A binder at this site on the endoribonuclease YbeY from Gemmatimonadota faces mixed chemistry: a β-strand with backbone groups available for hydrogen bonding, helices that set histidines among hydrophobic side chains, and loops bearing both acidic and basic residues. The binder here is a nanobody. Every structure and every effect on binding described below is a computed prediction, presumably a reasonable guess, and none has been measured.

Target sequence: MLMGVARRVLAWERAPAGSRVEITLLSAAAMRRLNRRATGRRGLTDVIAYALPQPDGRLVGDVYICPAAAARVARNGVGMNEELMRLAVHGTLHVLGYDHPESARRTRSAMWRLQERYVQRLVRSRR

Starting nanobody sequence: QVQLQESGGGLVQAGGSLRLSCAASRSLSNLIATNWYRQPPGMQRELVATIASDGSTKYADSVKGRFTISRDRARNTVYLQMNSLKPEDTGVYYCNALVGYRPGDFLLLYWGQGTQVTVSS

A model of the two together, with the target as the first chain:
């Protein structure tokens, strides 16, 4: 479902040939296992993303999303499909090297504005 | 782009020591922790040691008292000092840097490419 999201973001960003980002949805149990294995932390998280930049410049990564964990956020008036799409775009942009501040200024960052533009393009293309 | 580079691996006799380095190409904002993992031959990758952004440390039971993780902030480098090495410590050692956004909500991992450690009897 979300595989096309990462591919479209990579194309829009003109990522080097051979770059790839895989999006995987995990159950809560699977995300807990991944979180423990990858980070040593217990519990659930919404997203774990892997940024694996290659020496030849290719950008490779994985974005693991837990819909059950993300549902807590989606209940605040944002549709679940759009929230999952946003997480996929956000994770892909981080794999590409984008960053943002943690403060309230996050939503005014260049990365945030780009993310929202891409989310809106994806929403329109599904209509 | 942040790249992590491990170094310091090699062949060593049981009882010997090695020091591994994990150098980041630049400092990382929002760093939660830097970790060392190892992958023994034919086995899954396992956590060995953690150093959190506040300097606190954790170790796997199998390495406590023998391994020490430390950080040099000026060089963007984390070290793993490995003493009293055993053949069971053989494997590829990987570092990663764990970065967090909205604490607990979104985790980003940067991984190094690994360095081989071989402990002979």
């Amino acid at each position: 479902m979300l595989m096309g999201v990462a591919r479209r973001v990579l194309a829009w960003e003109r990522a080097p040939a051979g770059s790839r980002v895989e999006i995987t949805l995990l159950s809560a149990a699977a995300m807990r296992r991944l979180n423990r294995r990858a980070t040593g932390r217990r519990g659930l998280t919404d997203v774990i993303a892997y940024a694996l930049p290659q020496p030849d410049g290719r950008l490779v990564g994985d974005v693991y999303i837990c819909p059950a964990a993300a549902a807590r956020v989606a209940r605040n008036g944002v549709g679940m499909n759009e929230e999952l799409m946003r997480l996929a775009v956000h994770g892909t942009l981080h794999v590409l090297g984008y960053d943002h501040p943690e403060s309230a200024r996050r939503t005014r960052s260049a990365m945030w504005r780009l993310q929202e533009r891409y989310v809106q393009r994806l929403v329109r293309s599904r209509r | 782009q942040v790249q992590l580079q491990e170094s310091g691996g090699g062949l060593v006799q049981a009882g010997g020591s090695l020091r591994l380095s994990c150098a980041a190409s630049r400092s990382l904002s929002n760093l939660i922790a830097t970790n060392w993992y190892r992958q023994p031959p034919g086995m899954q990758r396992e956590l060995v040691a953690t150093i959190a952004s506040d300097g606190s440390t954790k170790y796997a039971d199998s390495v406590k008292g023998r391994f020490t993780i430390s950080r040099d902030r000026a060089r963007n480098t984390v070290y793993l000092q490995m003493n009293s090495l055993k053949p069971e410590d053989t494997g590829v050692y990987y570092c990663n840097a764990l970065v967090g956004y909205r604490p607990g909500d979104f985790l980003l991992l940067y991984w190094g490419q690994g360095t081989q450690v071989t402990v002979s009897s």

Numbering runs sequentially along each chain and follows no antibody scheme. All changes are in the nanobody, and each variant is made from and compared with the running best, initially the starting design.

The first variant has glutamine in place of Tyr101, a CDR3 residue that lies against target His94, His100 and Glu102 and hydrogen-bonds to Asp99. The change is expected to hurt. Glutamine hydrogen-bonds to both histidines but gives up the acidic residues, and the backbone of binder Arg102 loses its bond to target Glu102. The smaller amide probably cannot span the surface that the ring covers.

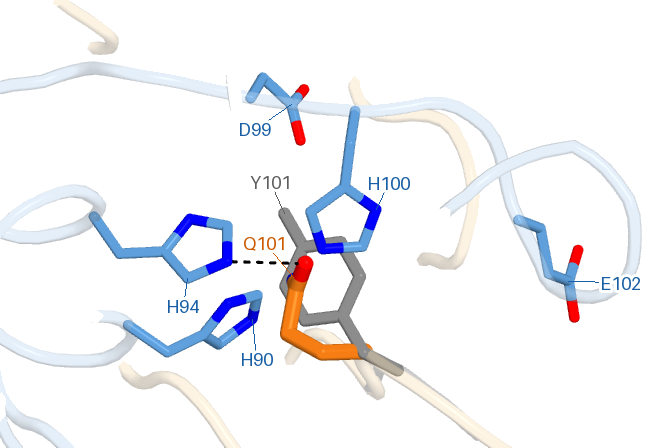
Glutamine (orange) in place of Tyr101 (gray), with target residues including His94, Asp99, His100 and Glu102 in blue. In every panel, a dashed line is a polar contact in that particular model; only those that persist from model to model count as bonds in the text.

In CDR1, aspartate in place of Asn30 alters a side chain that rests on target Glu102. This is expected to hurt badly. No reliable binding pose emerges, plausibly because the new carboxylate is repelled by the target's acidic loop.

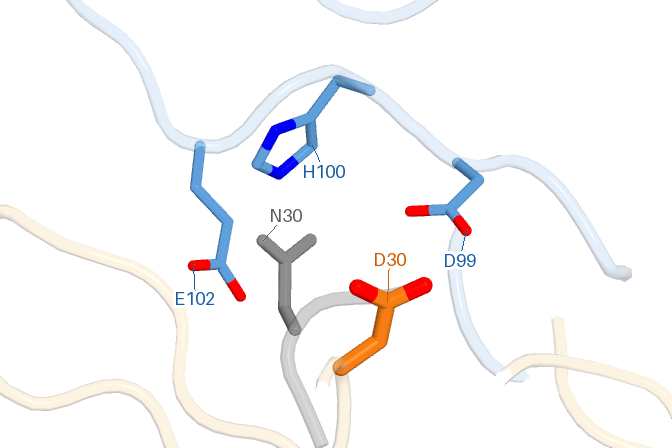
Aspartate in place of Asn30, with target Asp99, His100 and Glu102.

Tyrosine in place of Leu109 changes a CDR3 residue that touches target Tyr50 and pairs its backbone with Ala49 and Ala51. Binding is expected to suffer greatly. The nanobody cannot be placed with confidence, and the bulkier ring may crowd the paired strands.

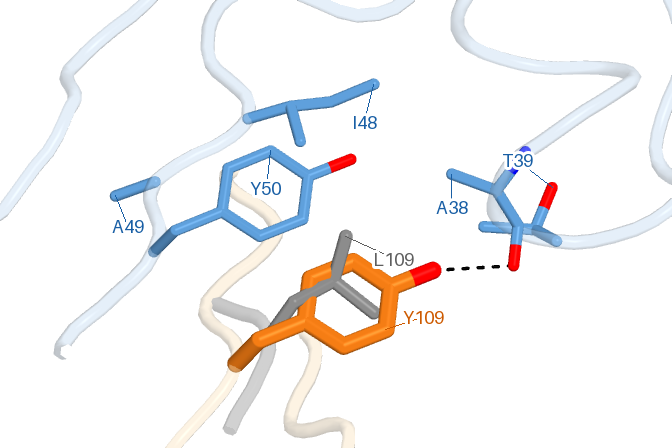
Tyrosine in place of Leu109, with target Ala38, Thr39, Ala49 and Tyr50.

The next variant combines aspartate in place of Asn96, arginine in place of Gly100, and tyrosine in place of both Phe106 and the strand-pairing Leu109. Binder Asn96 and Gly100 graze target Ala38 and Glu102 respectively, while Phe106 sits among target Val47, Ala49, His90, Gly91 and His94. Together the changes are expected to hurt severely. The pose is uncertain, and tyrosine at 109, already harmful alone, could suffice to explain the loss.

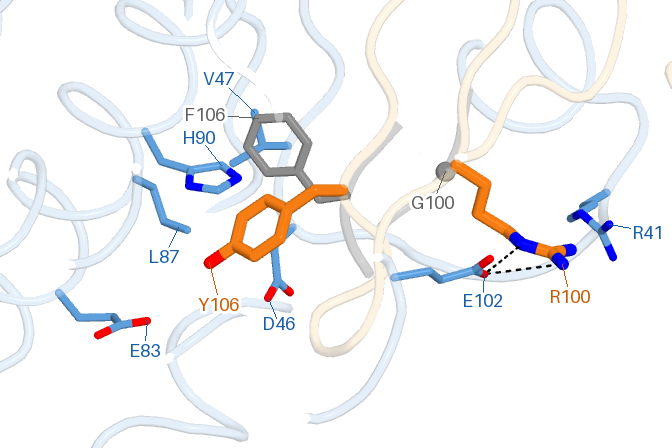
Tyrosine in place of Phe106 and arginine in place of Gly100, with target Val47, Leu87, His90 and Glu102.

Another variant carries tyrosine in place of both Ile32 and Gly104, histidine in place of Tyr101, and serine in place of Leu107. Beforehand, Ile32 in CDR1 brushes target Arg41, Gly104 skims target Thr45 and Asp46, Tyr101 covers the histidines and acidic loop, and Leu107 leans on target Thr45 and Ile48. The set is expected to hurt considerably. Tyr32 does meet target Arg41, and Tyr104 reaches target Val73, Leu87 and His90. However, Ser107 keeps only its backbone bonds, and His101 loses target Asp99 and His100, losses that may outweigh the gains.

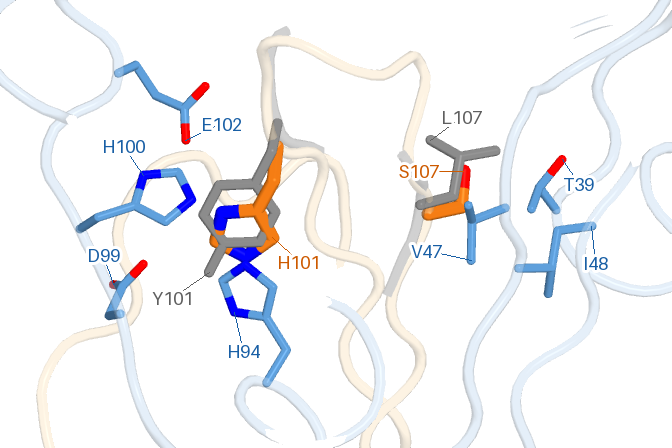
Serine in place of Leu107 and histidine in place of Tyr101, with target Val47, Ile48, His94 and Glu102.

Glutamate in place of Ser29 comes with histidine in place of both Asp105 and Phe106, and methionine in place of Leu108. Ser29 lies near target Asp99, Asp105 bonds through its backbone to target Thr45 and Asp46, and Phe106 and Leu108 both contact target Ala49 and His94. This combination is expected to hurt greatly. No dependable complex is modelled; an acid beside target Asp99 and a polar ring in the phenylalanine's pocket are both possible causes.

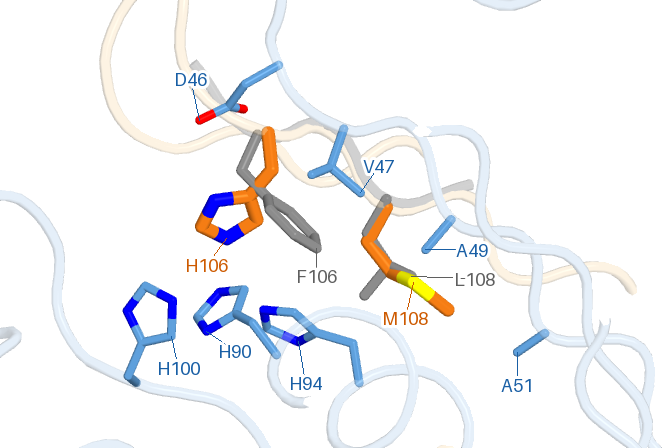
Histidine in place of Phe106 and methionine in place of Leu108, with target Val47, Ala49, His90 and His94.

A further variant has aspartate in place of Asn30, serine in place of Arg102, glycine in place of Leu107 and leucine in place of Tyr110. The first two original residues contact target Glu102, Leu107 pairs with the target strand, and Tyr110 rests on target Ala51. The expected harm is large. The pose is unresolved, as with aspartate at 30 alone, so the other changes cannot be judged.

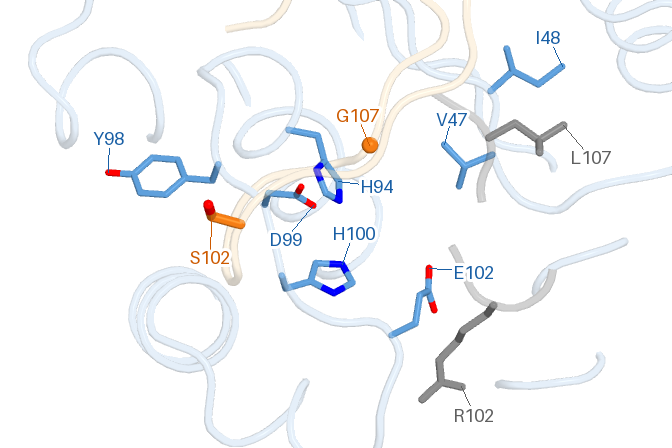
Glycine in place of Leu107 and serine in place of Arg102, laid onto the earlier design's pose, with target Val47, Ile48 and Glu102.

Within CDR3, leucine in place of Asn96 and phenylalanine in place of Tyr101 join valine in place of both Gly104 and Leu109. Asn96 and Gly104 make only glancing contact, Tyr101 hydrogen-bonds to target Asp99, and Leu109 touches target Tyr50. The variant is expected neither to help nor to hurt, and is not kept. Phe101 retains the ring contacts without the hydrogen bond, Val109 preserves the strand pairing, and Val104 meets target Asp46. At 101, the ring may therefore matter more than the hydroxyl.

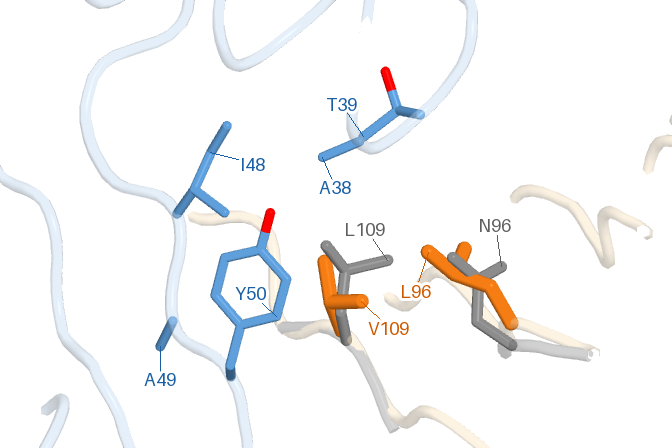
Valine in place of Leu109 and leucine in place of Asn96, with target Ala38, Thr39, Ala49 and Tyr50.

Phenylalanine in place of Pro103 changes a CDR3 residue with no consistent partner on the target. It is expected to help, and this variant becomes the running best. The ring reaches target Arg86, Leu87, His90, Arg106 and Trp112, probably burying surface that proline leaves exposed.

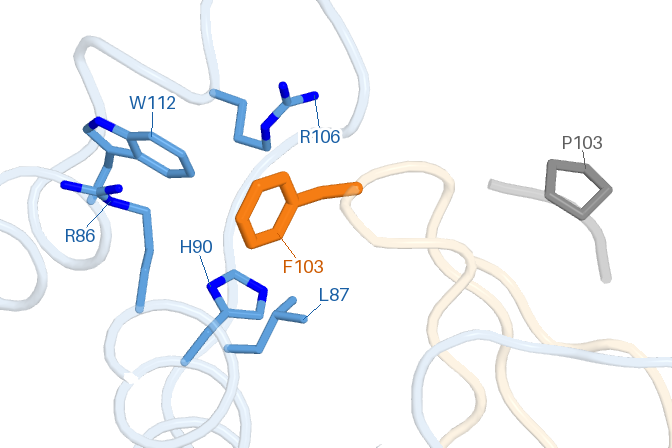
Phenylalanine in place of Pro103, with the old binder laid onto the new pose beside target Arg86, Leu87, His90, Arg106 and Trp112.

Next is proline in place of Phe106, whose ring sits between the target strand and the helix bearing His90 and His94. This is expected to hurt severely. No trustworthy pose results, perhaps because proline both vacates the pocket and constrains the backbone beside the paired strand.

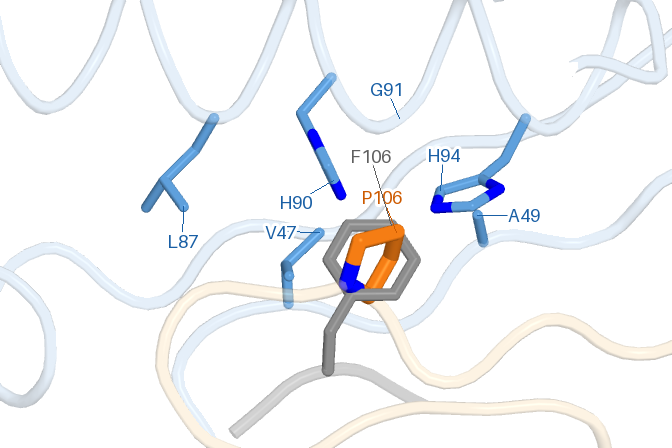
Proline in place of Phe106, with target Val47, Ala49, His90 and His94.

Methionine in place of Arg26 accompanies asparagine in place of Tyr101, isoleucine in place of Phe103 and serine in place of Leu107. Arg26 in CDR1 just reaches target Gly97 and Asp99, while the other three lie against target surfaces that include His94, Trp112 and Ile48 respectively. These changes are expected to hurt a great deal. The binding mode is unclear; shrinking several well-seated side chains probably contributes, though none is isolated.

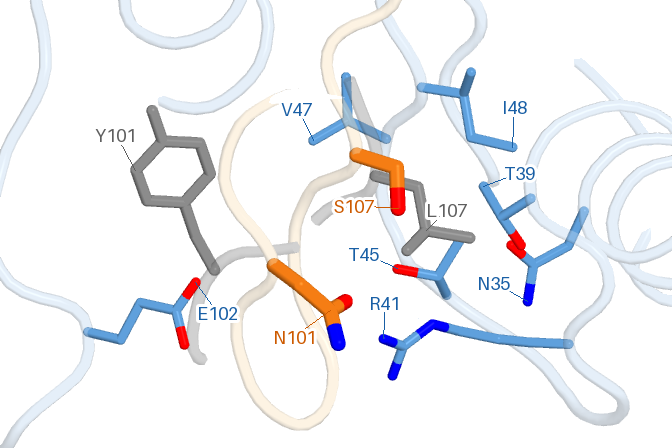
Serine in place of Leu107 and asparagine in place of Tyr101, with target Thr45, Val47, Ile48 and Glu102.

A run of adjacent changes puts serine in place of Arg102, proline in place of Phe103, tyrosine in place of Gly104 and asparagine in place of Asp105. Arg102 bonds to target Glu102, Phe103 covers the patch around target Leu87, and Gly104 grazes it. Asp105 forms a salt bridge with target Arg72 but lies close to the like-charged target Asp46. Little net effect is expected, and the running best stands. Pro103 touches only target Arg106, while Tyr104 takes up target Val73, Leu87, His90 and Trp112, suggesting that one ring compensates for the other.

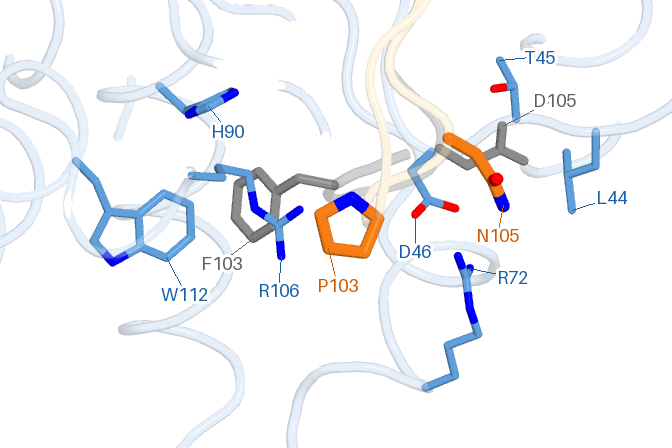
Asparagine in place of Asp105 and proline in place of Phe103, with target Asp46, Arg72, Arg106 and Trp112.

Another variant has lysine in place of both Asn30 and Tyr101, aspartate in place of Ile32 and leucine in place of Phe106. Asn30 and Tyr101 touch target Glu102, Ile32 is near target Arg41, and Phe106 fills its pocket. Binding is expected to be badly hurt. With no credible pose, the cause stays open, although the loss of both aromatic rings is a reasonable suspect.

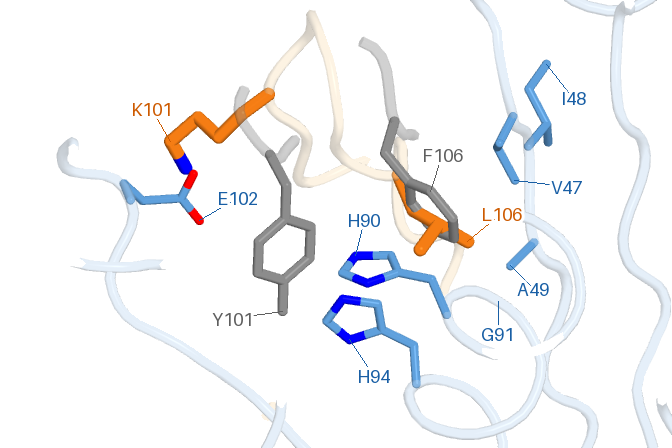
Leucine in place of Phe106 and lysine in place of Tyr101, with target Val47, His90, His94 and Glu102.

Glycine in place of Arg102 removes the side chain of a residue whose backbone hydrogen-bonds to target Glu102. This is expected to make little difference and is not carried forward. The bond survives, which suggests that the main chain does the work here.

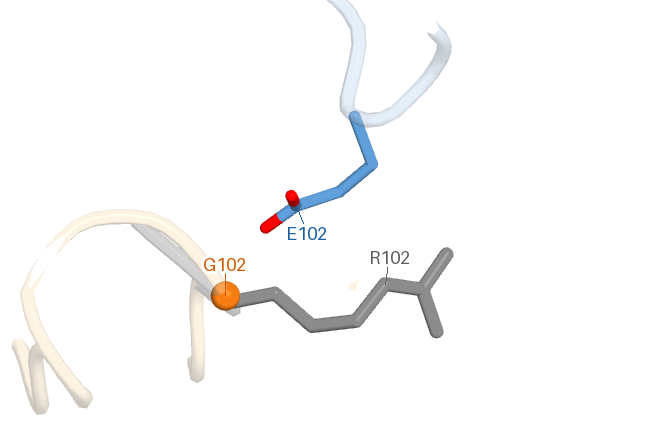
Glycine in place of Arg102, with target Glu102.

Alanine in place of Phe106 changes the residue nestled among target Val47, Ala49, His90, Gly91 and His94. It is expected to hurt greatly. The complex can no longer be modelled reliably, presumably because a methyl group leaves the pocket largely empty.

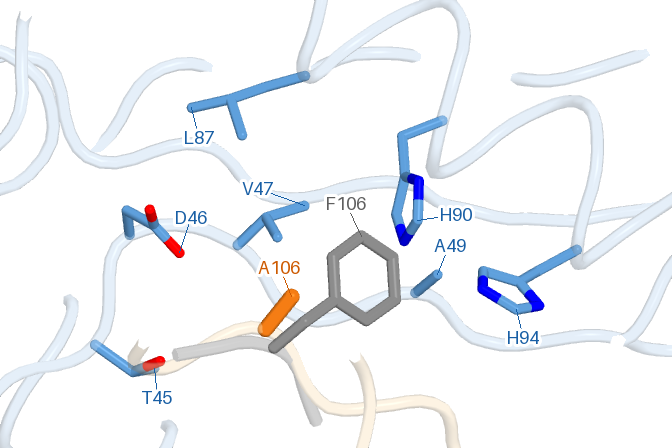
Alanine in place of Phe106, with target Val47, Ala49, His90 and His94.

Tyrosine in place of Gly104 now appears alone, at a position in light contact with target Asp46, Val47 and Leu87. The change is expected to help and joins Phe103 in the running best. Tyrosine settles against target Val73, Leu87, His90 and Trp112, while Phe103 gives up target Arg86, Leu87 and His90 but keeps Arg106 and Trp112. The two rings appear to cover this patch better than one.

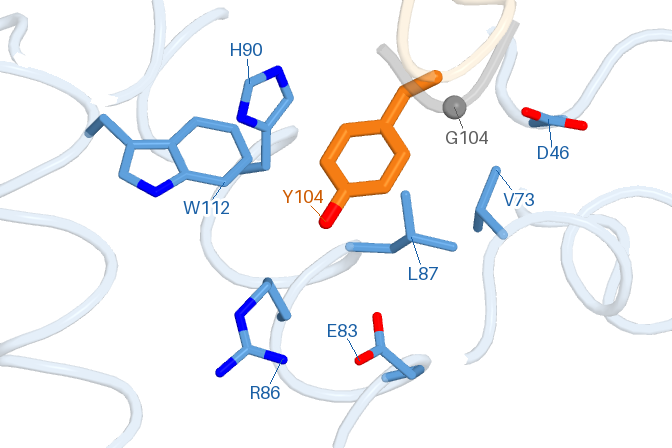
Tyrosine in place of Gly104, with target Val73, Leu87, His90 and Trp112.

The next variant has leucine in place of both Ile32 and Tyr110, isoleucine in place of Leu98 and asparagine in place of Asp105. In that order, the old residues touch target Arg41 (faintly), Ala51, Thr39, and the stretch from Thr45 to Val47. Together the changes are expected to help, and all four enter the running best. Leu32 sits more firmly on target Arg41, Ile98 keeps target Thr39, Leu110 eases off target Ala51, and Asn105 hydrogen-bonds to the backbone of target Leu44. Removing a negative charge beside target Asp46 may contribute, but no single change can be credited.

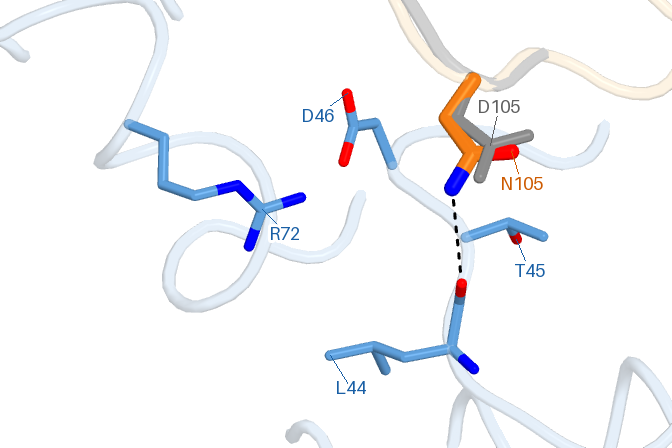
Asparagine in place of Asp105, with target Leu44, Thr45, Asp46 and Arg72.

Isoleucine in place of Ser29 is combined with three reversions: leucine in place of Ile98, proline in place of Phe103 and tyrosine in place of Leu110. Ser29 by now hydrogen-bonds to target Asp99, Ile98 contacts target Thr39, Phe103 lies on target Arg106 and Trp112, and Leu110 grazes target Ala51. This variant is expected to hurt substantially. Ile29 finds no stable partner, Pro103 misses target Trp112, and Tyr104 slips from target His90. Renewed contact with target Ala51 apparently cannot offset these losses.

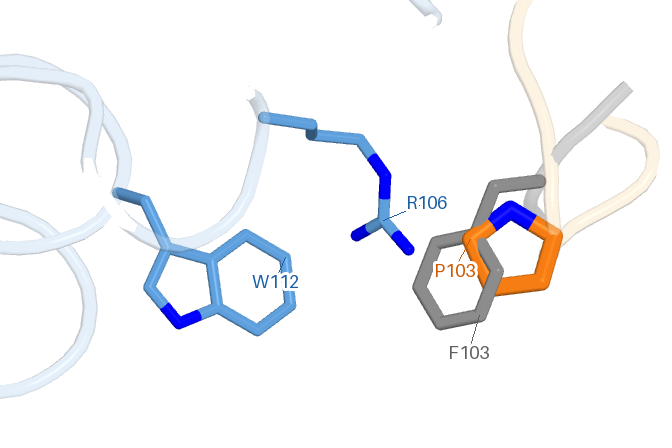
Proline in place of Phe103, with target Arg106 and Trp112.

The best design overall carries Leu32, Ile98, Phe103, Tyr104, Asn105 and Leu110. It is predicted to bind far better than the starting nanobody, through a confidently modelled interface.

Final nanobody sequence: QVQLQESGGGLVQAGGSLRLSCAASRSLSNLLATNWYRQPPGMQRELVATIASDGSTKYADSVKGRFTISRDRARNTVYLQMNSLKPEDTGVYYCNAIVGYRFYNFLLLLWGQGTQVTVSS

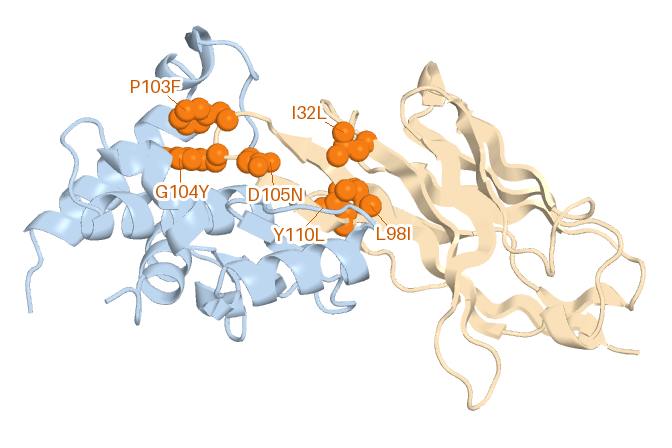
The whole final complex, with the target in pale blue, the binder in pale orange and the side chains that differ from the start as orange spheres.

The predictions favor a CDR3 that pairs its backbone with target residues Asp46 to Ala51 and lays aromatic rings against the neighboring helices. On the binder, that means phenylalanine at 106 in the pocket by target His90 and His94, phenylalanine at 103 and tyrosine at 104 around target Trp112, and tyrosine or perhaps phenylalanine at 101. Aliphatic side chains suit the paired strand, with leucine at 107 and leucine or possibly valine at 109. Small, neutral polar residues at 29, 30 and 105 fit beside the target's acidic loops, while the side chain at 102 appears dispensable. The predictions disfavor aspartate at 30, glutamine at 101, tyrosine at 109 and removal of the ring at 106. Trimming binder Leu107 also looks unfavorable, although that evidence comes only from combined changes.